Side-chain swaps in an antibody Fv against mycoredoxin Mrx1

The binder covers a patch of mycoredoxin Mrx1, from the Terrabacteria group, that runs from a tryptophan-bearing loop, along a helix carrying aromatic residues and an arginine, to the polar start of another helix.

Target sequence: MTNAALTMYTTSWCGYCFRLKTALKAQGIAYDEVDIEQDSAAADFVSSVNGGNRTVPTVKFADGSTMTNPSASEVKAKLTG

Starting Fv: VH: EVKLEESGGGLVQPGGSMKLSCAASGFSFSKFQMDWVRQSPEKGLEWVAEIQPKPRNYAIHYAESVKGRFTVSRDDSKSSVYLQMNSLRAEDTGIYYCSGIVFFYWGQGTLVTVSA VL: QVVLTQSPGIMSASPGEKVTITCSASSSVEKMYWFQQKPGTSPKLWIYSTDDLASGVPARFRGSGSGTSYSLTISRMEAEDAATYYCQQTEYKPITFGGGTKLEIK

Predicted starting complex, target first:
Amino acid sequence: MTNAALTMYTTSWCGYCFRLKTALKAQGIAYDEVDIEQDSAAADFVSSVNGGNRTVPTVKFADGSTMTNPSASEVKAKLTG
Amino acid sequence: EVKLEESGGGLVQPGGSMKLSCAASGFSFSKFQMDWVRQSPEKGLEWVAEIQPKPRNYAIHYAESVKGRFTVSRDDSKSSVYLQMNSLRAEDTGIYYCSGIVFFYWGQGTLVTVSA
Amino acid sequence: QVVLTQSPGIMSASPGEKVTITCSASSSVEKMYWFQQKPGTSPKLWIYSTDDLASGVPARFRGSGSGTSYSLTISRMEAEDAATYYCQQTEYKPITFGGGTKLEIK
Repeated sequence: MTNAALTMYTTSWCGYCFRLKTALKAQGIAYDEVDIEQDSAAADFVSSVNGGNRTVPTVKFADGSTMTNPSASEVKAKLTG
Repeated sequence: EVKLEESGGGLVQPGGSMKLSCAASGFSFSKFQMDWVRQSPEKGLEWVAEIQPKPRNYAIHYAESVKGRFTVSRDDSKSSVYLQMNSLRAEDTGIYYCSGIVFFYWGQGTLVTVSA
Repeated sequence: QVVLTQSPGIMSASPGEKVTITCSASSSVEKMYWFQQKPGTSPKLWIYSTDDLASGVPARFRGSGSGTSYSLTISRMEAEDAATYYCQQTEYKPITFGGGTKLEIK
């Protein structure tokens, strides 16, 4: 069993973020959400892992690794793998 | 419950104009992109246009086949998206759907028939 | 543009049969959507992000694939699964759909 210390970087208007949140909720996977428009350090972090782009959703795992625009199935596989 | 309802379709002659409307409810309309998609027996499903929300400066993209003839717009105060169609051609015939939140939700569609 | 080619165009399956519908992309994409449509209704989102099932979609459905090759699989065909299925990519403009696969019950 993995720790549910998962962070999702989002914006309030992001359709793909809505997509991922919907899928994670359906699978009972918990996460902390950070709105990068309200947190400049979070925006800088997202940019740093996406080649300079503030691409959302970006997910950060407890081990510090990230996924950009993953499916919930991919997130689950990482958490259980 | 999310609901999208298209209206404004009907019969129109080639070269004519028509404006479609889509009224949305059940979600934060102003936060999300909206799209128009059409369907015909000959071409299947064909994306027509997208319009981004205010944080994306209402940016618009069109399919090449409609660029210059169709104009998408939105009115966030009415939770509505519109498609102004000008210089209509027979190949524009089809059922027009509005779609929200990156194709998660679709309306019932409105039929547009372009026939001499 | 990214052209999506579905195969087969039409197929029949008996109840309980495994069904596989494929979608081939002319260039690589990272995610695929699938829609189900029955006559007289609008398309319904069925599978998104390649392998996440939309709300209410039975567990017998599965999406898979990567790059240029994607599939929708039904582990055991049921009568209610008879419909037309469309794949879609949303990553590159113009956004494109496959030509559809009409699945009939035998």

All structures and outcomes here are model predictions, and experiments might show something different. Numbering is sequential along each chain, not by an antibody scheme. Binder residues are marked heavy or light, and each candidate is made from the baseline, the best design so far.

The first candidate swaps V to I at heavy position 102 and T to E at light position 90, and is expected to help. In CDR-H3, heavy I102 keeps the valine's contacts with target G15 and Y16 and also reaches target R19, adding a backbone hydrogen bond. In CDR-L3, light E90 keeps a hydrogen bond to target Y16, lies against that residue and forms a salt bridge with target R19. Light S49 loses its bond to this arginine, while neighbouring contacts grow. Either swap could supply the gain, and both enter the baseline.

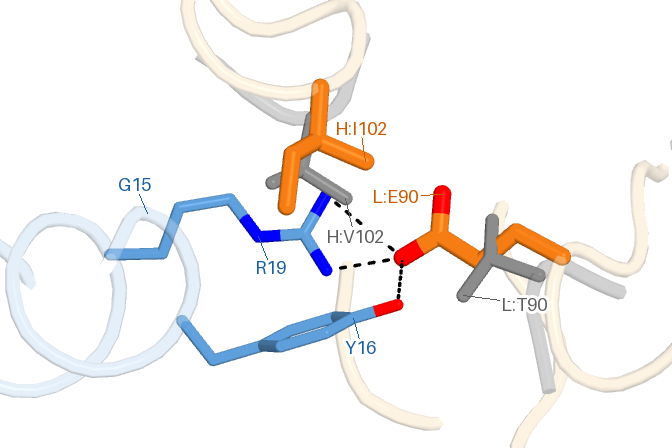
Heavy V102I and light T90E beside target G15, Y16 and R19, with old side chains gray, new ones orange and target residues blue. Each close-up shows one of several predicted models, with close polar atoms joined by dashes; some don't hold up in repeat predictions, and the text doesn't count them.

Swapping F to L at both heavy positions 32 and 104 is expected to hurt badly. Heavy F32 in CDR-H1 spans target W13, C14, G15 and F18, but leucine reaches only the tryptophan. Heavy F104 in CDR-H3 covers target F18, R19 and T22, but leucine retains only the phenylalanine. The smaller side chains probably leave too much surface uncovered.

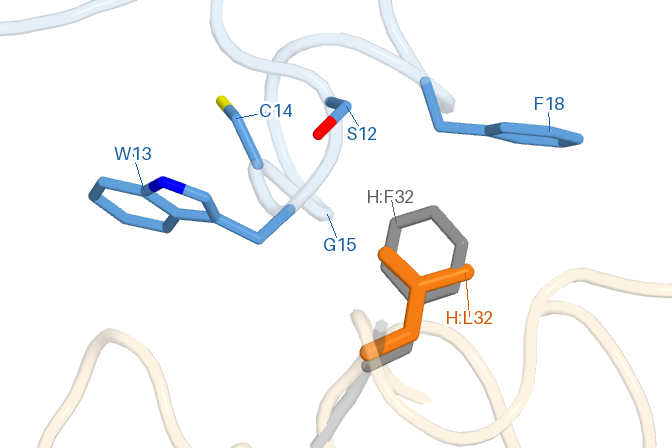
Heavy F32L with target W13, C14, G15 and F18.

Y to F at light position 48, in the framework, is expected to make little difference. The ring still rests on target R19 and A23, and the hydroxyl's lost hydrogen bonds to their backbone seem dispensable. The baseline keeps tyrosine.

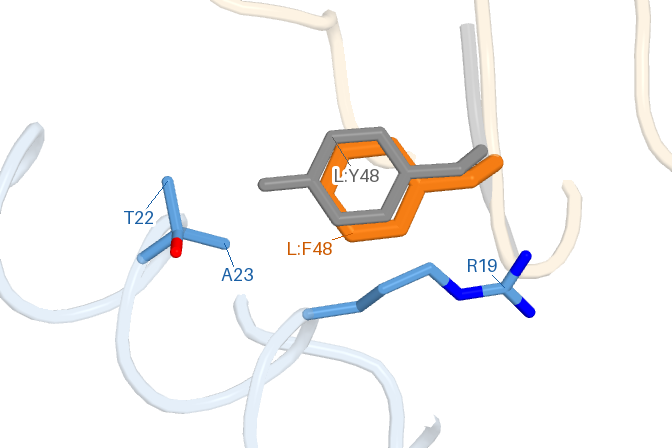
Light Y48F with target R19, T22 and A23.

Next come K to L at heavy position 31 and P to G at heavy position 55, which together are expected to hurt. Heavy L31 touches target S12 and W13 just as lysine does, whereas heavy G55 in CDR-H2 gives up nearly all of proline's contact with target W13. Lost packing or a looser loop may be responsible, though neither swap is tested alone.

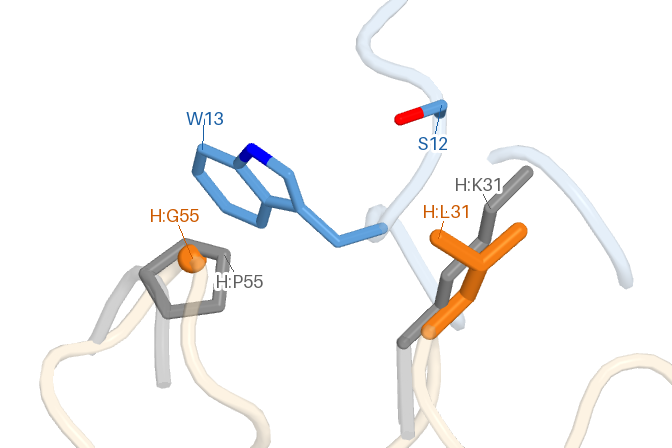
Heavy K31L and P55G with target S12 and W13.

For I to V at heavy position 101, no real change is expected. The shorter CDR-H3 side chain lets go of target G15 but stays on target F18, which appears sufficient. The baseline is unchanged.

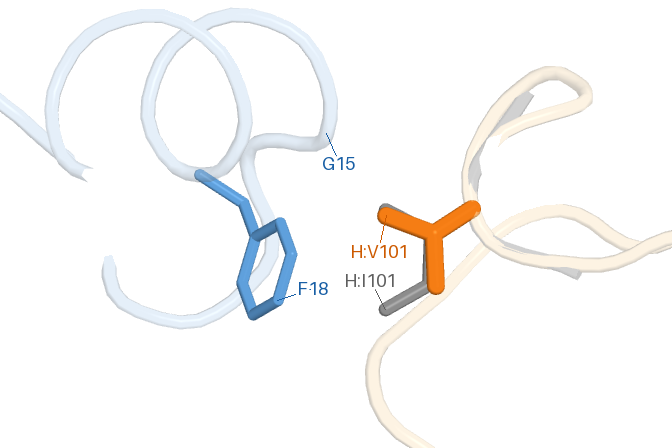
Heavy I101V with target G15 and F18.

Combining I to V at heavy position 101 with D to W at light position 51 is expected to help. In CDR-L2, light D51 hydrogen-bonds to target S71 and S73, whereas tryptophan lies across target S71, S73 and E74. Light E90 meanwhile loses contact with target Y16. Since the valine alone is neutral, the gain probably comes from the broad indole ring covering this polar surface. Both swaps carry forward.

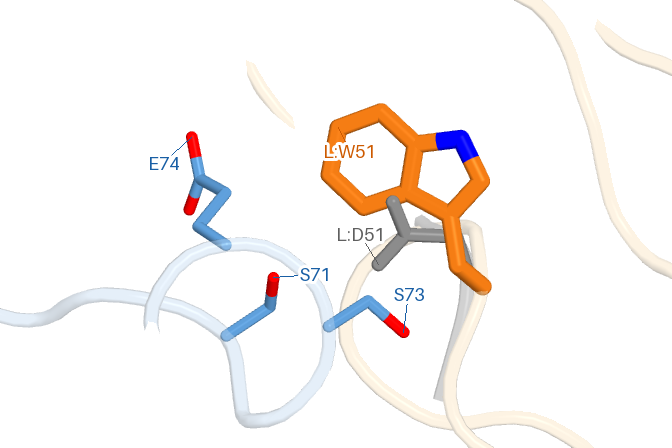
Light D51W with target S71, S73 and E74.

A candidate with W to D at light position 51 and E to I at light position 90 is expected to hurt considerably. Light D51 recovers its hydrogen bonds at the cost of the ring's packing. Light I90 touches target Y16 but cannot form the salt bridge with target R19. Heavy F104 and Y105 also lose contacts, so the damage may have several sources.

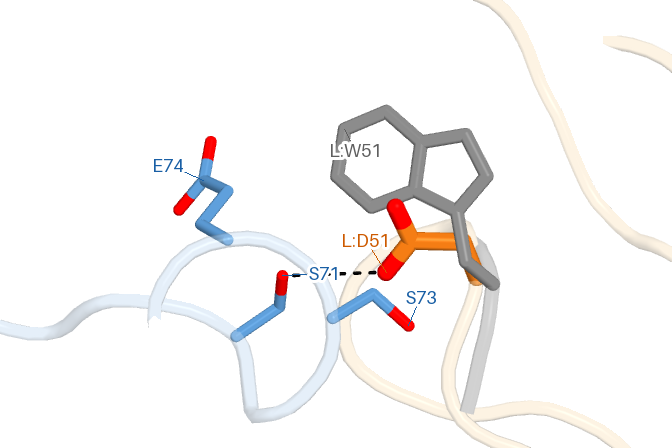
Light W51D with target S71, S73 and E74.

E to G at light position 30 is expected to be neutral. Neither residue makes lasting contact with the target from this spot in CDR-L1, and the swap is not kept.

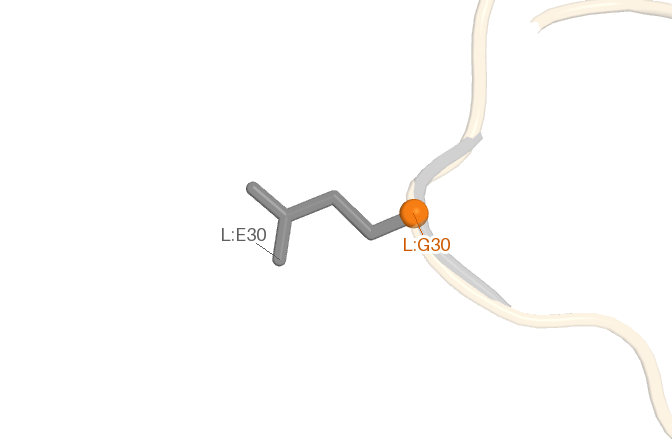
Light E30G, with no target residue near enough to draw.

With V to K at heavy position 101, the change is expected to hurt greatly. Lysine still meets target F18, but heavy F32 and Y105 both lose touch with that ring. Isoleucine and valine are about equally acceptable here, suggesting that a long, charged side chain disrupts a hydrophobic cluster.

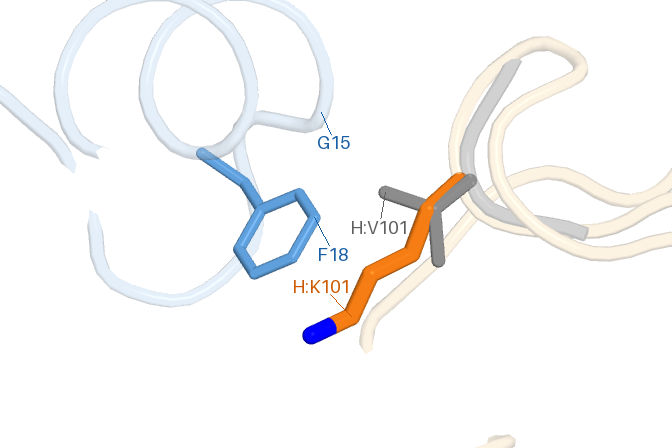
Heavy V101K with target G15 and F18.

F to W at heavy position 32, paired with Y to F at light position 48, is expected to hurt severely. Heavy W32 touches the same target residues as phenylalanine, and light F48 keeps target R19 and adds target A23, but heavy Y105 leaves target F18. The light swap is neutral on an earlier baseline, so suspicion falls on the tryptophan, whose bulk may displace its neighbours.

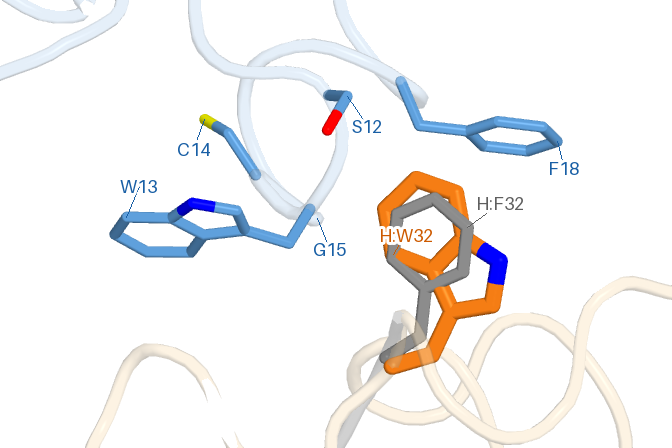
Heavy F32W with target W13, C14, G15 and F18.

Together, K to S at light position 31 and E to K at light position 90 are expected to hurt a great deal. In the baseline, light K31 forms a salt bridge with target E74, and light E90 with target R19. The candidate cannot be placed reliably, so its contacts are unknown. Removing both charge pairs and putting lysine near arginine is a plausible cause.

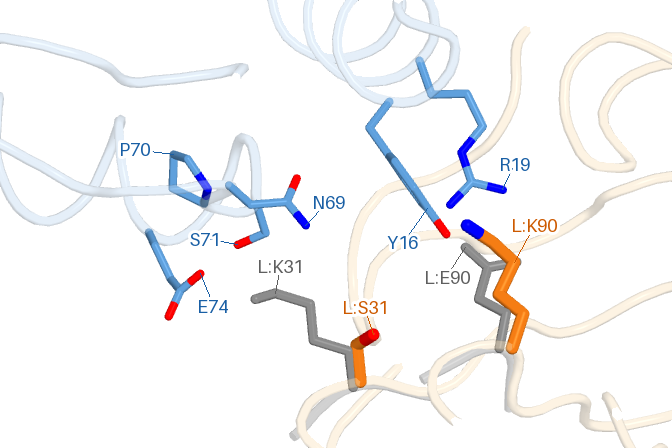
Light K31S and E90K laid onto the baseline pose, with target Y16, R19 and E74.

D to R at light position 52 is expected to hurt sharply. This CDR-L2 aspartate sits against target A23, S71 and A72, and hydrogen-bonds to target S73 and the backbone of target A72 and S73. A small carboxylate suits the exposed backbone amides at the start of a helix. Arginine probably fits neither the space nor the charge, although there is no trustworthy pose to inspect.

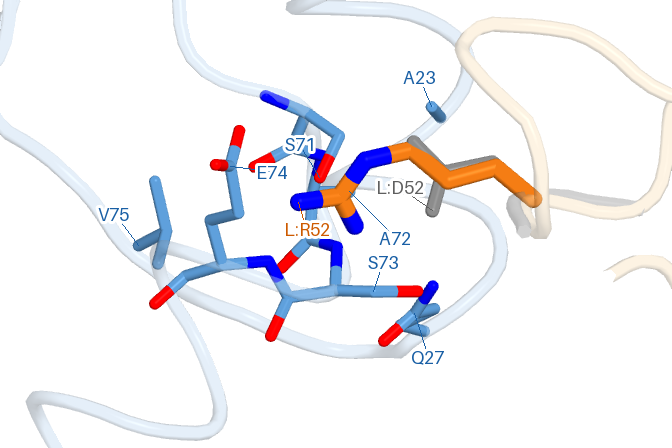
Light D52R laid onto the baseline pose, with target A23, S71, A72 and S73.

Swapping Y to D at light position 33 is expected to help. In CDR-L1, the tyrosine's hydrogen bond to target R19 gives way to a salt bridge, and light E90 regains its hydrogen bond and packing with target Y16. Two carboxylates now meet the arginine, which likely complements its charge better. This candidate becomes the baseline.

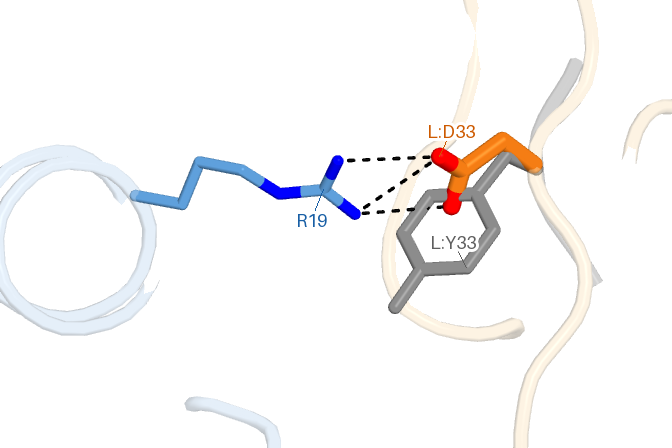
Light Y33D with target R19.

The next pair, R to N at heavy position 56 and Y to T at heavy position 105, is expected to hurt badly. Heavy N56 keeps the arginine's contact with target W13, but heavy T105 loses the tyrosine's hold on target F18. Light Y48 also drops its bond to the backbone of target A23. The missing ring is the more visible loss, though either swap may contribute.

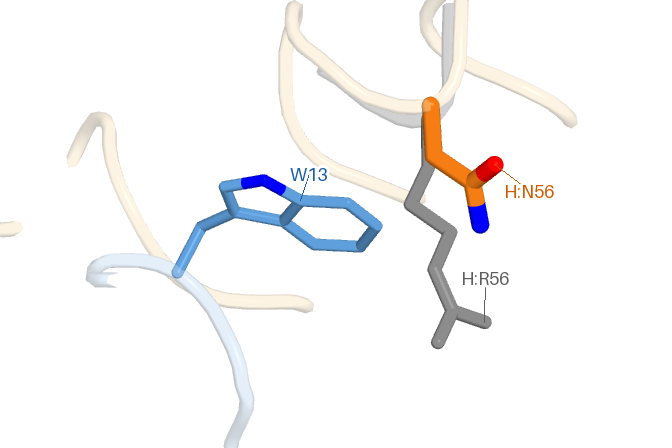
Heavy R56N with target W13.

Y to V at heavy position 105 plus Y to A at light position 48 is expected to hurt. Heavy V105 falls away from target F18. Light A48 only grazes target R19, where tyrosine offers packing and hydrogen bonds to the backbone of target R19 and A23. Both replacements seem too short to reach the helix well.

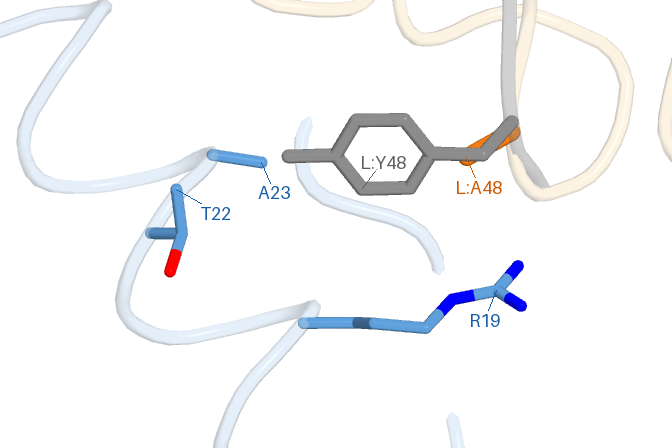
Light Y48A with target R19, T22 and A23.

When F to Y at heavy position 32 accompanies F to A at heavy position 104, the combination is expected to hurt. Heavy Y32 preserves the phenylalanine's contacts. Heavy A104 abandons target F18, R19 and T22, and heavy I102 loses its backbone hydrogen bond to target R19. The contacts point toward the alanine, without showing that the tyrosine is harmless.

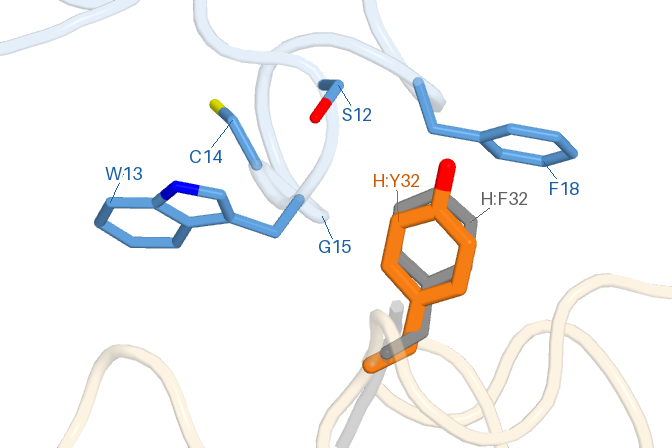
Heavy F32Y with target W13, C14, G15 and F18.

Another candidate takes P to V at heavy position 55 and F to W at heavy position 104, and is expected to hurt. Heavy V55 still touches target W13, and heavy W104 still covers target F18, R19 and T22. Only the contact of light D52 with target S71 disappears, so the contacts explain little.

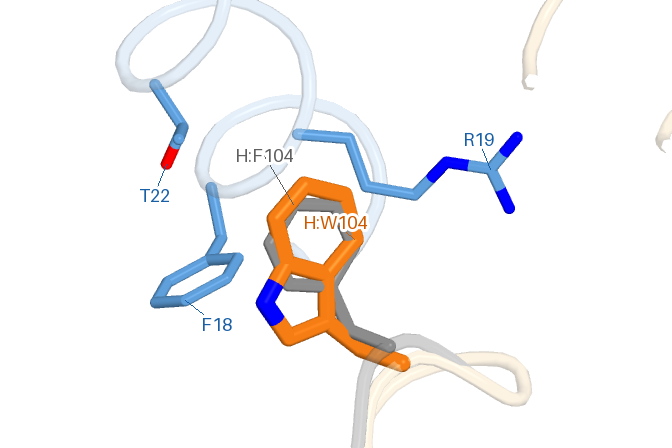
Heavy F104W with target F18, R19 and T22.

Changing Y to R at heavy position 105 and S to N at light position 49 is expected to hurt greatly. Light N49 stays on target S71 and adds a hydrogen bond to target R19, while heavy R105 loses target F18 and finds no stable partner. Lost aromatic packing, or a charge beside the hydrophobic cluster, may outweigh the new bond.

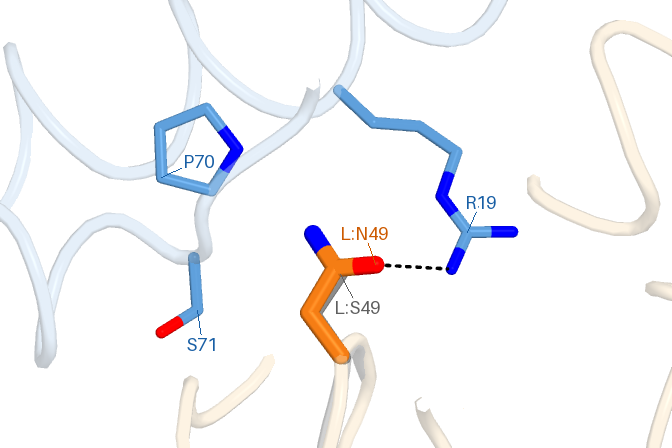
Light S49N with target R19, P70 and S71.

The best design is the thirteenth candidate, carrying heavy V101 and I102 with light D33, W51 and E90. It is predicted to be far better than the start, with a confidently modelled interface.

Final Fv: VH: EVKLEESGGGLVQPGGSMKLSCAASGFSFSKFQMDWVRQSPEKGLEWVAEIQPKPRNYAIHYAESVKGRFTVSRDDSKSSVYLQMNSLRAEDTGIYYCSGVIFFYWGQGTLVTVSA VL: QVVLTQSPGIMSASPGEKVTITCSASSSVEKMDWFQQKPGTSPKLWIYSTWDLASGVPARFRGSGSGTSYSLTISRMEAEDAATYYCQQEEYKPITFGGGTKLEIK

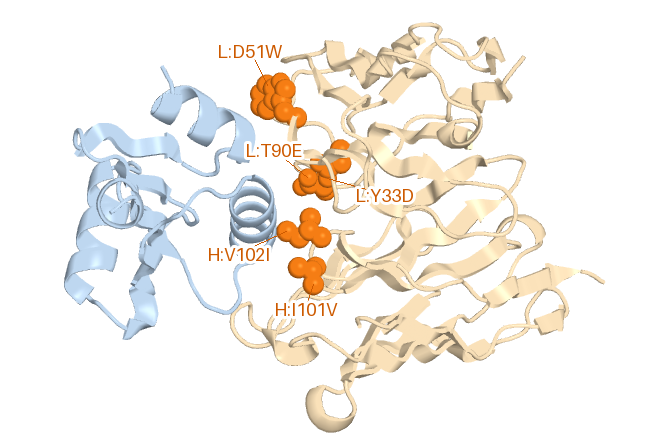
The whole final complex, with the target pale blue, the binder pale orange and side chains that differ from the start as orange spheres.

Around target W13, G15 and F18, the predictions favor a fitted hydrophobic surface: phenylalanine at heavy 32 and 104, tyrosine at heavy 105, valine or isoleucine at heavy 101, isoleucine at heavy 102 and proline at heavy 55. Except at heavy 101, that evidence comes from paired swaps. At target R19 they favor acidic partners, most clearly light D33, alongside light E90. Around target S71 to E74 they favor a broad ring at light 51 and aspartate at light 52, with light K31 retained opposite target E74. Light 48 accepts tyrosine or phenylalanine.

The predictions argue against positive charge at heavy 101 or light 52, and less directly at heavy 105 or light 90. They also discourage resizing the heavy chain's aromatic contacts, since candidates with smaller side chains or tryptophan there are all expected to hurt.